The starting design is an antibody Fv that sits against the strands and N-terminal loop of a bacterial Rep protein. Structures and changes in binding alike are computed, with nothing measured at the bench.

Target sequence: MVVDYPSSRWLFLTLTVRNCEIGELGTVLTAMNAAFKRMEKRKELSPVQGWIRATEVTRGKDGSAHPHFHCLLMVQPSWFKGKNYVKHERWVELWRDCLRVNYEPNIDIR

Starting design: VH: EVQLVESGGGLVQPGGSLRLSCAASGFTFSNTGIHWVRQAPGKGLEWVASIFPIIGYPSYADSVKGRFTISADTSKNTAYLQMNSLRAEDTAVYYCARIDLGGGIVGLDYWGQGTLVTVSS VL: DIQMTQSPSSLSASVGDRVTITCRASQSVGNYLAWYQQKPGKAPKLLIYSAKYLYSGVPSRFSGSRSGTDFTLTISSLQPEDFATYYCQQLKMKSVLRFTFGQGTKVEIK

A model of the two together, with the target as the first chain:
């Protein structure tokens, strides 16, 4: 019952965590990778046909690290129709739950 | 309308360097993936490198990793392939090609004319 | 790496023949396989994307299909302009990108 579409649509998604000490960065990046693997398997992402992910780390004014993923998601066009569309608030919940953190991480969607 | 034009090919000695350019026109450069594909004389197509400028994500074939660098300048609608430590087996016609993210076609739908790189002493 | 194995490496055919070229992926690429035509001295042209969809302007005598990791390009009635070399390419966009080509199939006039 899977419908193949003749073309794909794209989402640009930025996934963040809260700033960390530079010395923690390796551990935080490992946790982010694990969280992304968990998120990839969630039902809400079943329309995602593929993805490309780049890691960026910026410095806060206090010298902390701010790691984030820039993701380009290839999705079925039906994703954008009605109730199947995942809204910003739901993306925040998904990422938080996959990170297994108790704060709300920042998410950007385009 | 859509054009990709490669330049910068030529004759170079082993161990030398060249920089190839891929100038794009007729489409929104930042909404694409830019790819270098080479073809040695009488041989098949070989993917070399790719970049998606919107996320700055470069990827390389094992045969060129560490020697070649792909980059993009969105202000000039141009992608580059910096080729260092060139070897005779790098001799090929180098094509640039695109994936149009806006069009949703997962395939290299437009290709440049190619530029020849010859690595010979 | 995902290896793409094309067969045959060459074939001879007459105008009007039905021609079948196959491509096997060493692991699943989903539907993300493209077919290209290349004539001597020219850049390749996209024929088929996402395993089975005709690119704009491609004659309907070209078709593509998938069965698991096996992909087929069919030319239903070979025309004089179809004598060329054909390549498959996998375009799986997940994690590490490796957009590998098959070795090519040369279609020659009998």
């Amino acid at each position: 019952m899977v419908v193949d579409y003749p073309s794909s649509r794209w989402l640009f998604l930025t996934l963040t965590v809260r700033n960390c000490e530079i010395g923690e960065l390796g551990t935080v990046l490992t946790a982010m990778n694990a969280a992304f693997k968990r998120m990839e398997k969630r039902k809400e992402l079943s329309p995602v046909q593929g993805w490309i992910r780049a890691t960026e780390v910026t410095r806060g004014k206090d010298g902390s690290a701010h790691p984030h993923f820039h993701c380009l998601l290839m999705v079925q066009p039906s994703w954008f129709k009605g109730k199947n569309y995942v809204k910003h608030e739901r993306w925040v919940e998904l990422w938080r739950d996959c990170l297994r953190v108790n704060y709300e991480p920042n998410i950007d969607i385009r | 309308e859509v054009q990709l034009v490669e330049s910068g090919g030529g004759l170079v000695q082993p161990g030398g360097s060249l920089r190839l350019s891929c100038a794009a026109s007729g489409f929104t450069f930042s909404n694409t993936g830019i790819h270098w594909v080479r073809q040695a004389p009488g041989k098949g197509l070989e993917w070399v490198a790719s970049i998606f400028p919107i996320i700055g994500y470069p990827s390389y074939a094992d045969s060129v990793k560490g020697r070649f660098t792909i980059s993009a300048d969105t202000s000039k609608n141009t992608a580059y392939l910096q080729m260092n430590s060139l070897r005779a087996e790098d001799t090929a016609v180098y094509y640039c090609a695109r994936i149009d993210l806006g069009g949703g076609i997962v395939g290299l739908d437009y290709w440049g004319q190619g530029t020849l790189v010859t690595v010979s002493s | 790496d995902i290896q793409m194995t094309q067969s045959p490496s060459s074939l001879s055919a007459s105008v009007g023949d039905r021609v079948t070229i196959t491509c096997r992926a060493s692991q699943s690429v989903g539907n993300y396989l493209a077919w290209y035509q290349q004539k001597p001295g020219k850049a390749p042209k996209l024929l088929i994307y996402s395993a089975k969809y005709l690119y704009s302007g491609v004659p309907s005598r070209f078709s593509g299909s998938r069965s698991g990791t096996d992909f087929t390009l069919t030319i239903s009635s070979l025309q004089p302009e179809d004598f060329a070399t054909y390549y498959c390419q996998q375009l799986k966009m997940k994690s590490v990108l490796r957009f590998t080509f098959g070795q090519g199939t040369k279609v020659e006039i009998k």

Residues are numbered sequentially along each chain, not by an antibody scheme. Heavy F52, I55, Y57 and L101 cover a largely hydrophobic patch that includes target W10, F12, I52 and L72. Light M93 reaches the same patch and forms a backbone hydrogen bond with target W51. At the edges, light K52 and K94 make salt bridges with target D4 and E40, respectively.

The first candidate combines light Y49D and L97N. Y49, a framework residue, grazes target P6, while L97 in CDR-L3 rests against target I52. The pair is predicted to bind worse, and no reliable binding pose emerges. Asparagine probably suits the greasy I52 less than leucine does, though the aspartate could also be responsible.

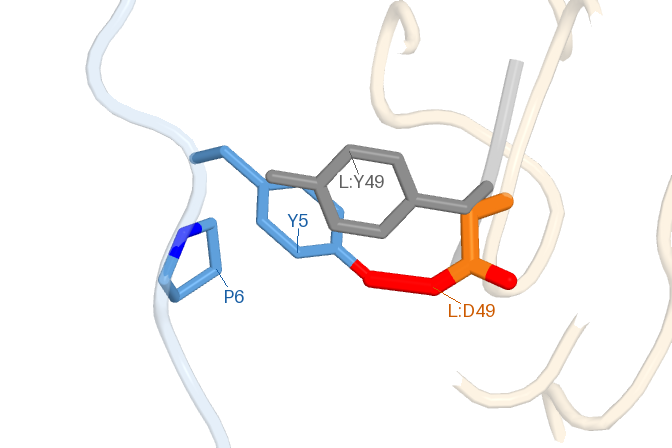
Light Y49D near target Y5 and P6, with the old side chain gray, the new one orange and target residues blue. These views use one predicted model apiece and draw its polar contacts as dashes; the text follows the consensus of the predictions, so the two can differ.

Next come heavy P53I, heavy G104S and light Y32N. P53 has no consistent target contact, G104 shares a backbone hydrogen bond with target S8, and Y32 hydrogen-bonds to target Q49 and lies against M74. Computed binding goes up, making this the running best. I53 stays off the target, S104 bonds through its backbone to target S7, and N32 only brushes M74. The tyrosine's contacts appear dispensable here, but the source of the gain is unclear.

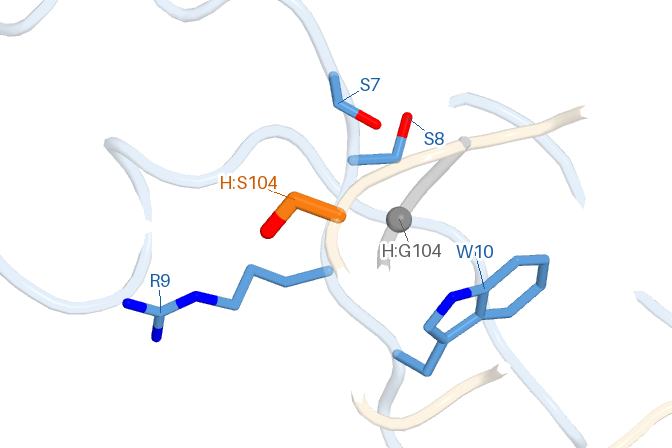
Heavy G104S beside target S7, S8, R9 and W10.

Heavy F52L, heavy Y57M and light L97V alter residues that all touch target I52. F52 also meets target L72, and Y57 meets target R53 and A54. This candidate scores far below the running best and cannot be placed with confidence. The replacements are all hydrophobic, which suggests that the size and shape of the side chains around I52 matter too.

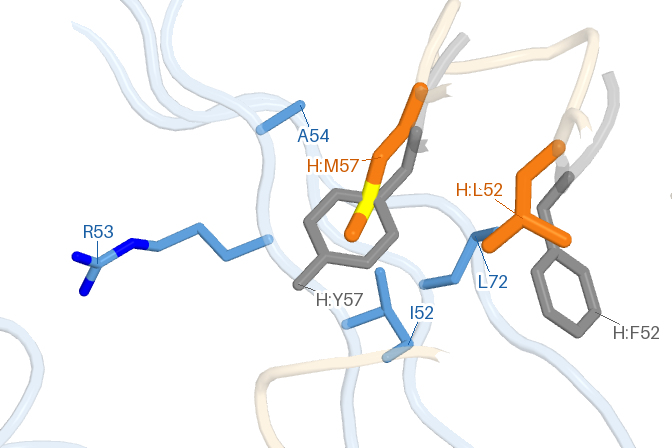
Heavy Y57M and F52L with target I52, R53, A54 and L72.

Heavy S104D and light L97R replace the serine bonded to target S7 and the leucine against target I52. Together they are expected to reduce affinity sharply, and the pose becomes uncertain. Burying a charge beside I52 would be costly, although the aspartate may also disturb CDR-H3.

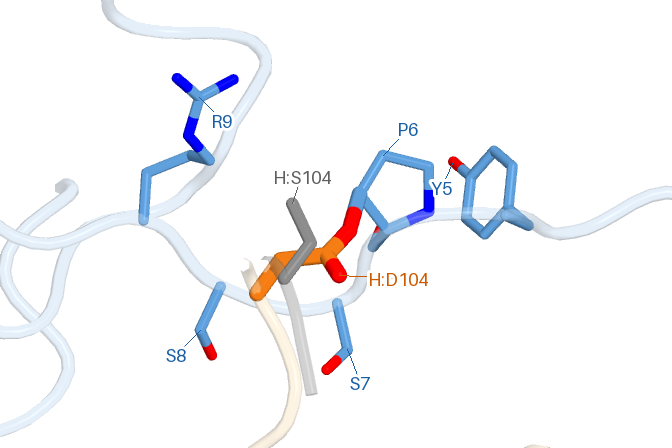
Heavy S104D alongside the target stretch from Y5 to R9.

In CDR-H2, heavy I55K is paired with Y57H. I55 nestles among target F12, I52, H70 and L72, while Y57 covers target I52, R53 and A54. The candidate is predicted to bind much worse, with no dependable pose. A lysine amid mostly nonpolar neighbors is a plausible cause, as is the smaller, more polar ring of histidine.

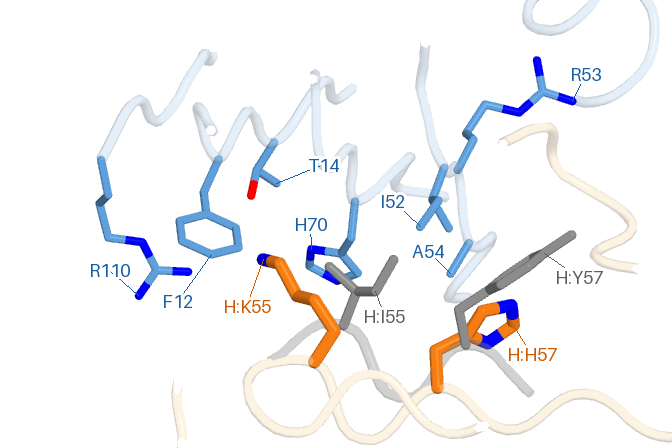
Heavy I55K and Y57H among target residues including F12, I52, R53 and H70.

Heavy D100E, tested alone, lengthens a CDR-H3 residue that lightly touches target W10. Computed binding goes down. Glutamate keeps that faint contact, but heavy I55 loses target L72. Since the charge is unchanged, the extra length may be unsettling the loops.

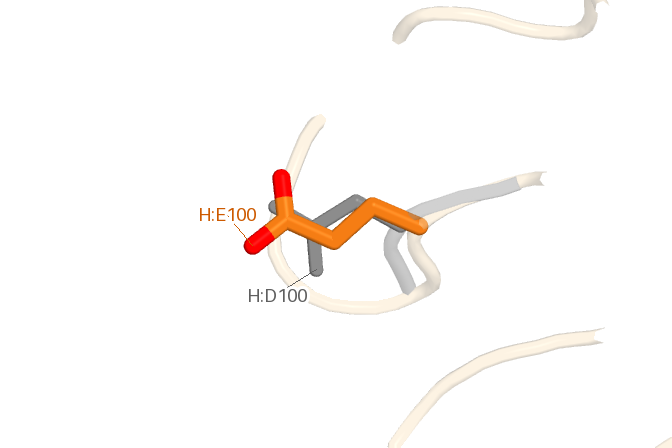
Heavy D100E, with no target residue near enough to be drawn.

Another single substitution, heavy N31M, changes a CDR-H1 residue with no lasting target contact. It scores about level with the running best and is not kept. Methionine does reach target F12, a reasonable nonpolar partner, but a new contact need not bring a predicted gain.

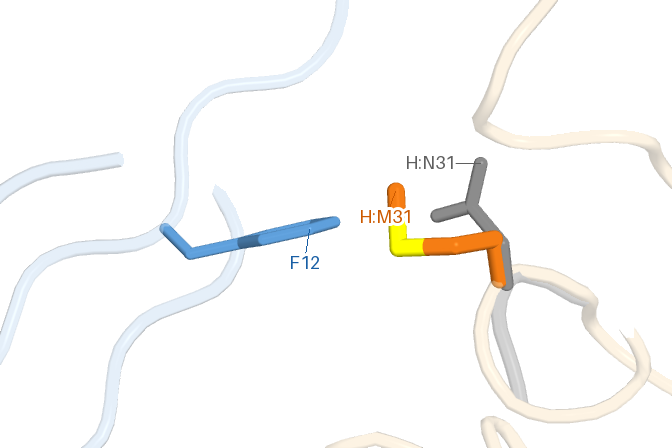
Heavy N31M next to target F12.

Heavy I54P replaces a CDR-H2 isoleucine that leans on target F12. This is expected to enhance affinity, and it joins the running best. Proline only skims target F12 and R110, so the contacts do not explain the gain. Its restricted backbone may help hold the loop in a useful shape.

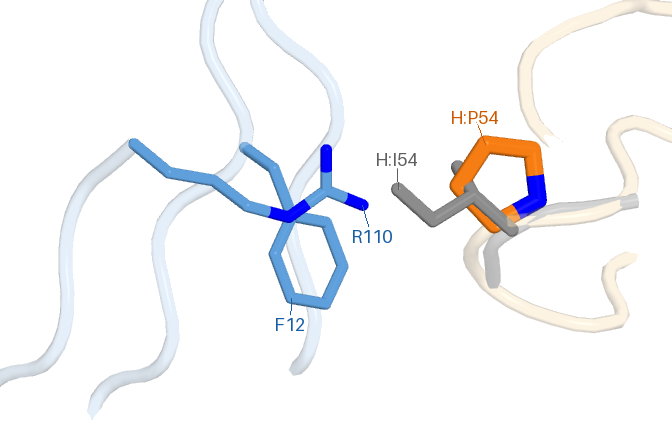
Heavy I54P near target F12 and R110.

The following candidate carries heavy L101W, heavy S104T and light Y53M. L101 sits against target W10 and L72. S104 now touches target P6 and hydrogen-bonds with S7 and S8, and Y53 lies along target Y5 and S7. Computed binding falls steeply, leaving no trustworthy pose. Tryptophan may be too bulky for the leucine's space, but the other substitutions could contribute.

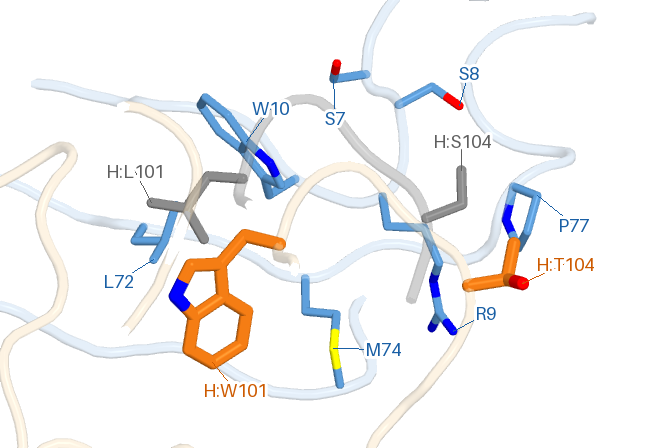
Heavy S104T and L101W with target residues including S7, S8, W10 and L72.

Light Y49Q, Y55F and S56N change residues facing the target's N-terminus. In the running best, Y49 bonds to the backbone of target Y5 and rests on Y5 and S7, Y55 touches target D4, and the S56 backbone bonds to D4. The result scores far below the running best. None of the new residues holds a stable contact, and heavy S104 loses its backbone pairing with target S7. The likely cost is releasing this segment with nothing gained elsewhere.

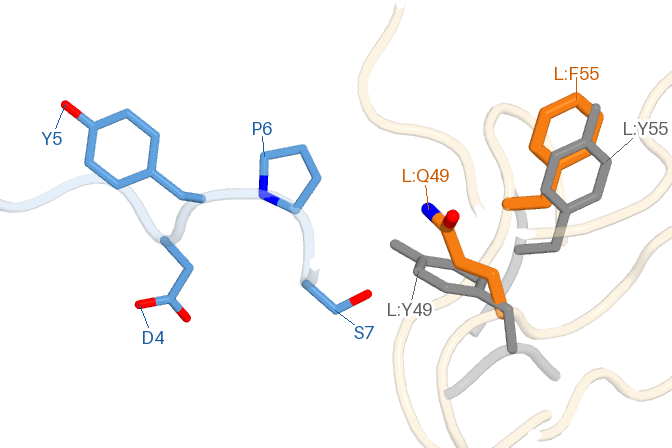
Light Y49Q and Y55F beside target D4, Y5, P6 and S7.

Light Y53S, S95G and L97F follow. Y53 lies against target Y5 and S7, S95 just reaches target W51, and L97 contacts target I52. This candidate is predicted to bind better and becomes the running best. G95 forms a backbone hydrogen bond with W51, and F97 keeps the I52 contact. Meanwhile S53 leaves the target, and the bonds from heavy S104 to target S7 and from light Y49 to target Y5 disappear. Glycine's flexibility may let CDR-L3 meet the strand closely enough to offset those losses, though no substitution is tested separately.

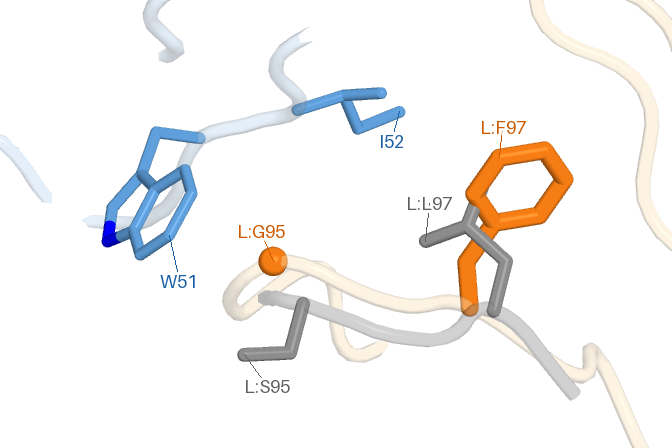
Light S95G and L97F with target W51 and I52.

Heavy N31M returns, now with light L91F in CDR-L3. Neither old residue has a persistent target contact. Computed binding goes up, and both are carried forward. M31 again meets target F12, and F91 settles against target M74. Heavy D100 gains a backbone hydrogen bond to target W10, light M93 trades target M74 for G50 and W51, and light F97 eases away from target I52. Because N31M alone made little difference earlier, the favorable pairing of phenylalanine with methionine is the likelier cause, although the background has since changed.

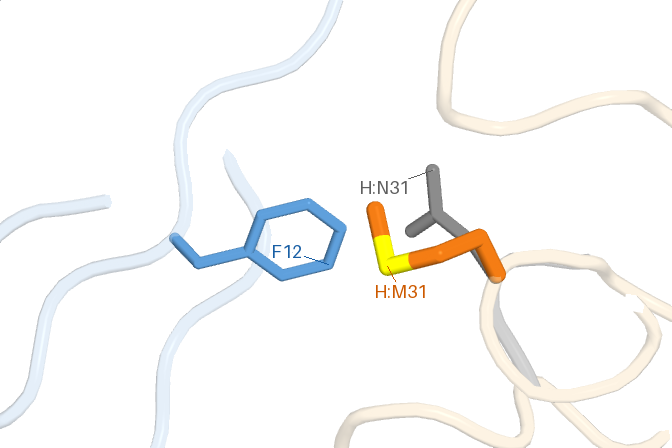
Heavy N31M and its neighbor on the target, F12.

Heavy G103S comes with light K94N and R98T. G103 has a backbone hydrogen bond with target R9, K94 grazes target Q49 and W51, and R98 makes no regular contact. Predicted binding is essentially unchanged, so the running best stands. S103 only brushes target S7 through W10, N94 brushes W51, and T98 stays clear. Heavy D100 loses its bond to target W10 while heavy I55 regains target L72, so gains and losses may roughly cancel.

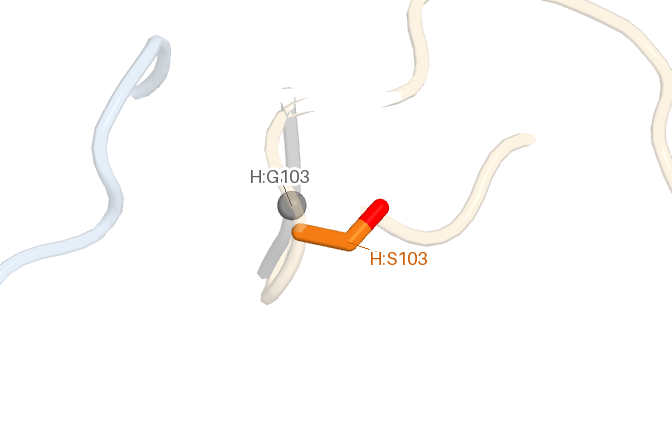
Heavy G103S, shown without target residues because none is close enough.

Heavy F52Y, heavy L101M and light F97Y look chemically conservative. F52 contacts target I52 and L72, L101 contacts target W10 and L72, and F97 lightly touches I52. The combination is expected to reduce affinity greatly. Yet Y52 and M101 retain those partners, Y52 adds W10, Y97 meets I52 and bonds to the target W51 backbone, and heavy I55 regains L72. Elsewhere, heavy D100 loses its W10 bond, heavy V106 loses target R9, and light F91 loses target M74. The added hydroxyls or the longer methionine may shift the fit at the expense of neighboring contacts.

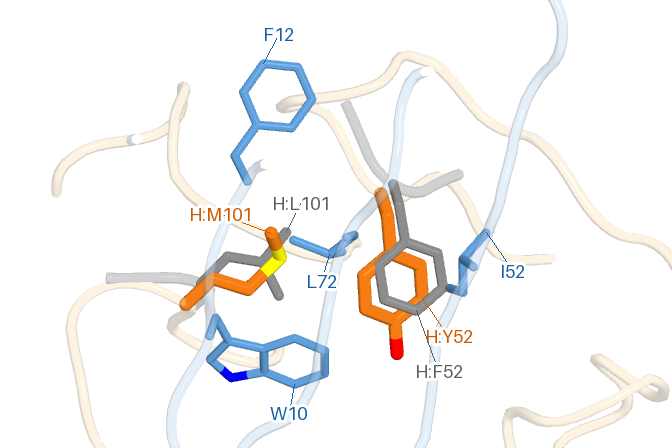
Heavy L101M and F52Y against target W10, F12, I52 and L72.

Heavy G102I, heavy S104H and light G95F enlarge small loop residues. G102 skims target Y5, S8 and W10, S104 skims target S7 and R9, and G95 makes its backbone bond with target W51. The candidate scores far below the running best, and its placement is unreliable. Crowding is a likely reason, as is the loss of backbone shapes that glycine allows.

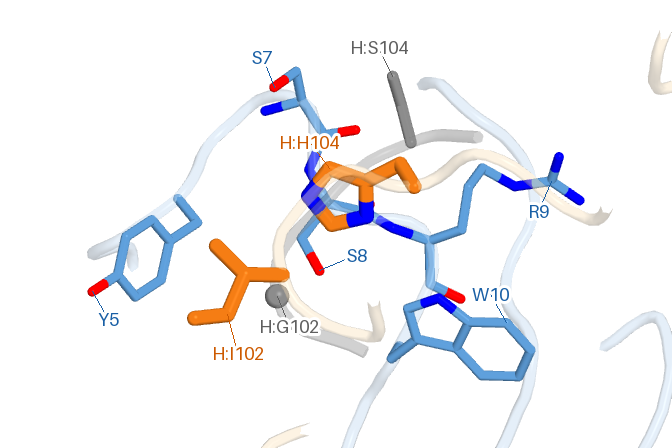
Heavy S104H and G102I, laid onto the earlier design's pose, with target Y5, S7, S8, R9 and W10.

The best design overall is the one formed by adding heavy N31M and light L91F. It also carries heavy P53I, I54P and G104S, and light Y32N, Y53S, S95G and L97F. It is predicted to bind far better than the start, with a confidently modelled interface.

Final design: VH: EVQLVESGGGLVQPGGSLRLSCAASGFTFSMTGIHWVRQAPGKGLEWVASIFIPIGYPSYADSVKGRFTISADTSKNTAYLQMNSLRAEDTAVYYCARIDLGGSIVGLDYWGQGTLVTVSS VL: DIQMTQSPSSLSASVGDRVTITCRASQSVGNNLAWYQQKPGKAPKLLIYSAKSLYSGVPSRFSGSRSGTDFTLTISSLQPEDFATYYCQQFKMKGVFRFTFGQGTKVEIK

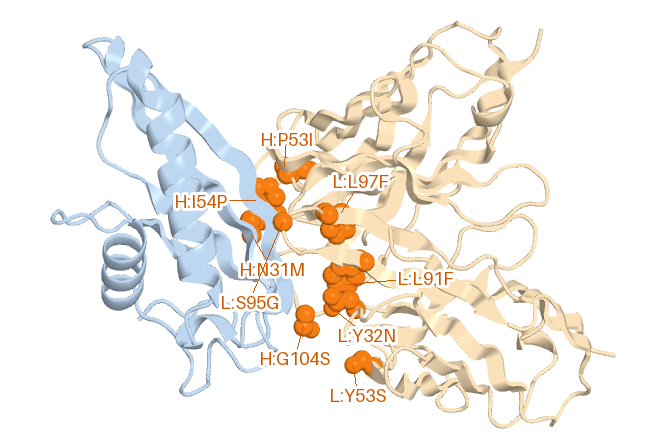
The final complex, with the target pale blue, the binder pale orange and side chains that differ from the start as orange spheres.

The predictions favor close-fitting nonpolar cover for this target's strands. Heavy F52, I55 and Y57 supply aromatic and branched side chains around target I52, while heavy L101 and light M93 meet target W10 and L72. Heavy V106 and light F91 cover target M74. At target F12, proline is favored over isoleucine at heavy 54, with heavy M31 an apparently optional neighbor.

The main hydrogen bonds use the binder's backbone: light M93 and G95 to target W51, heavy G103 to target R9, and heavy D100 to target W10. The predictions favor aspartate over glutamate at heavy 100, and small residues at light 95 and heavy 102 to 104. They argue against charges beside the hydrophobic patch, extra bulk in these tight loops, and giving up contacts with the target's N-terminus without compensation. Most of these preferences rest on combined substitutions, so they are firmer for regions than for single positions.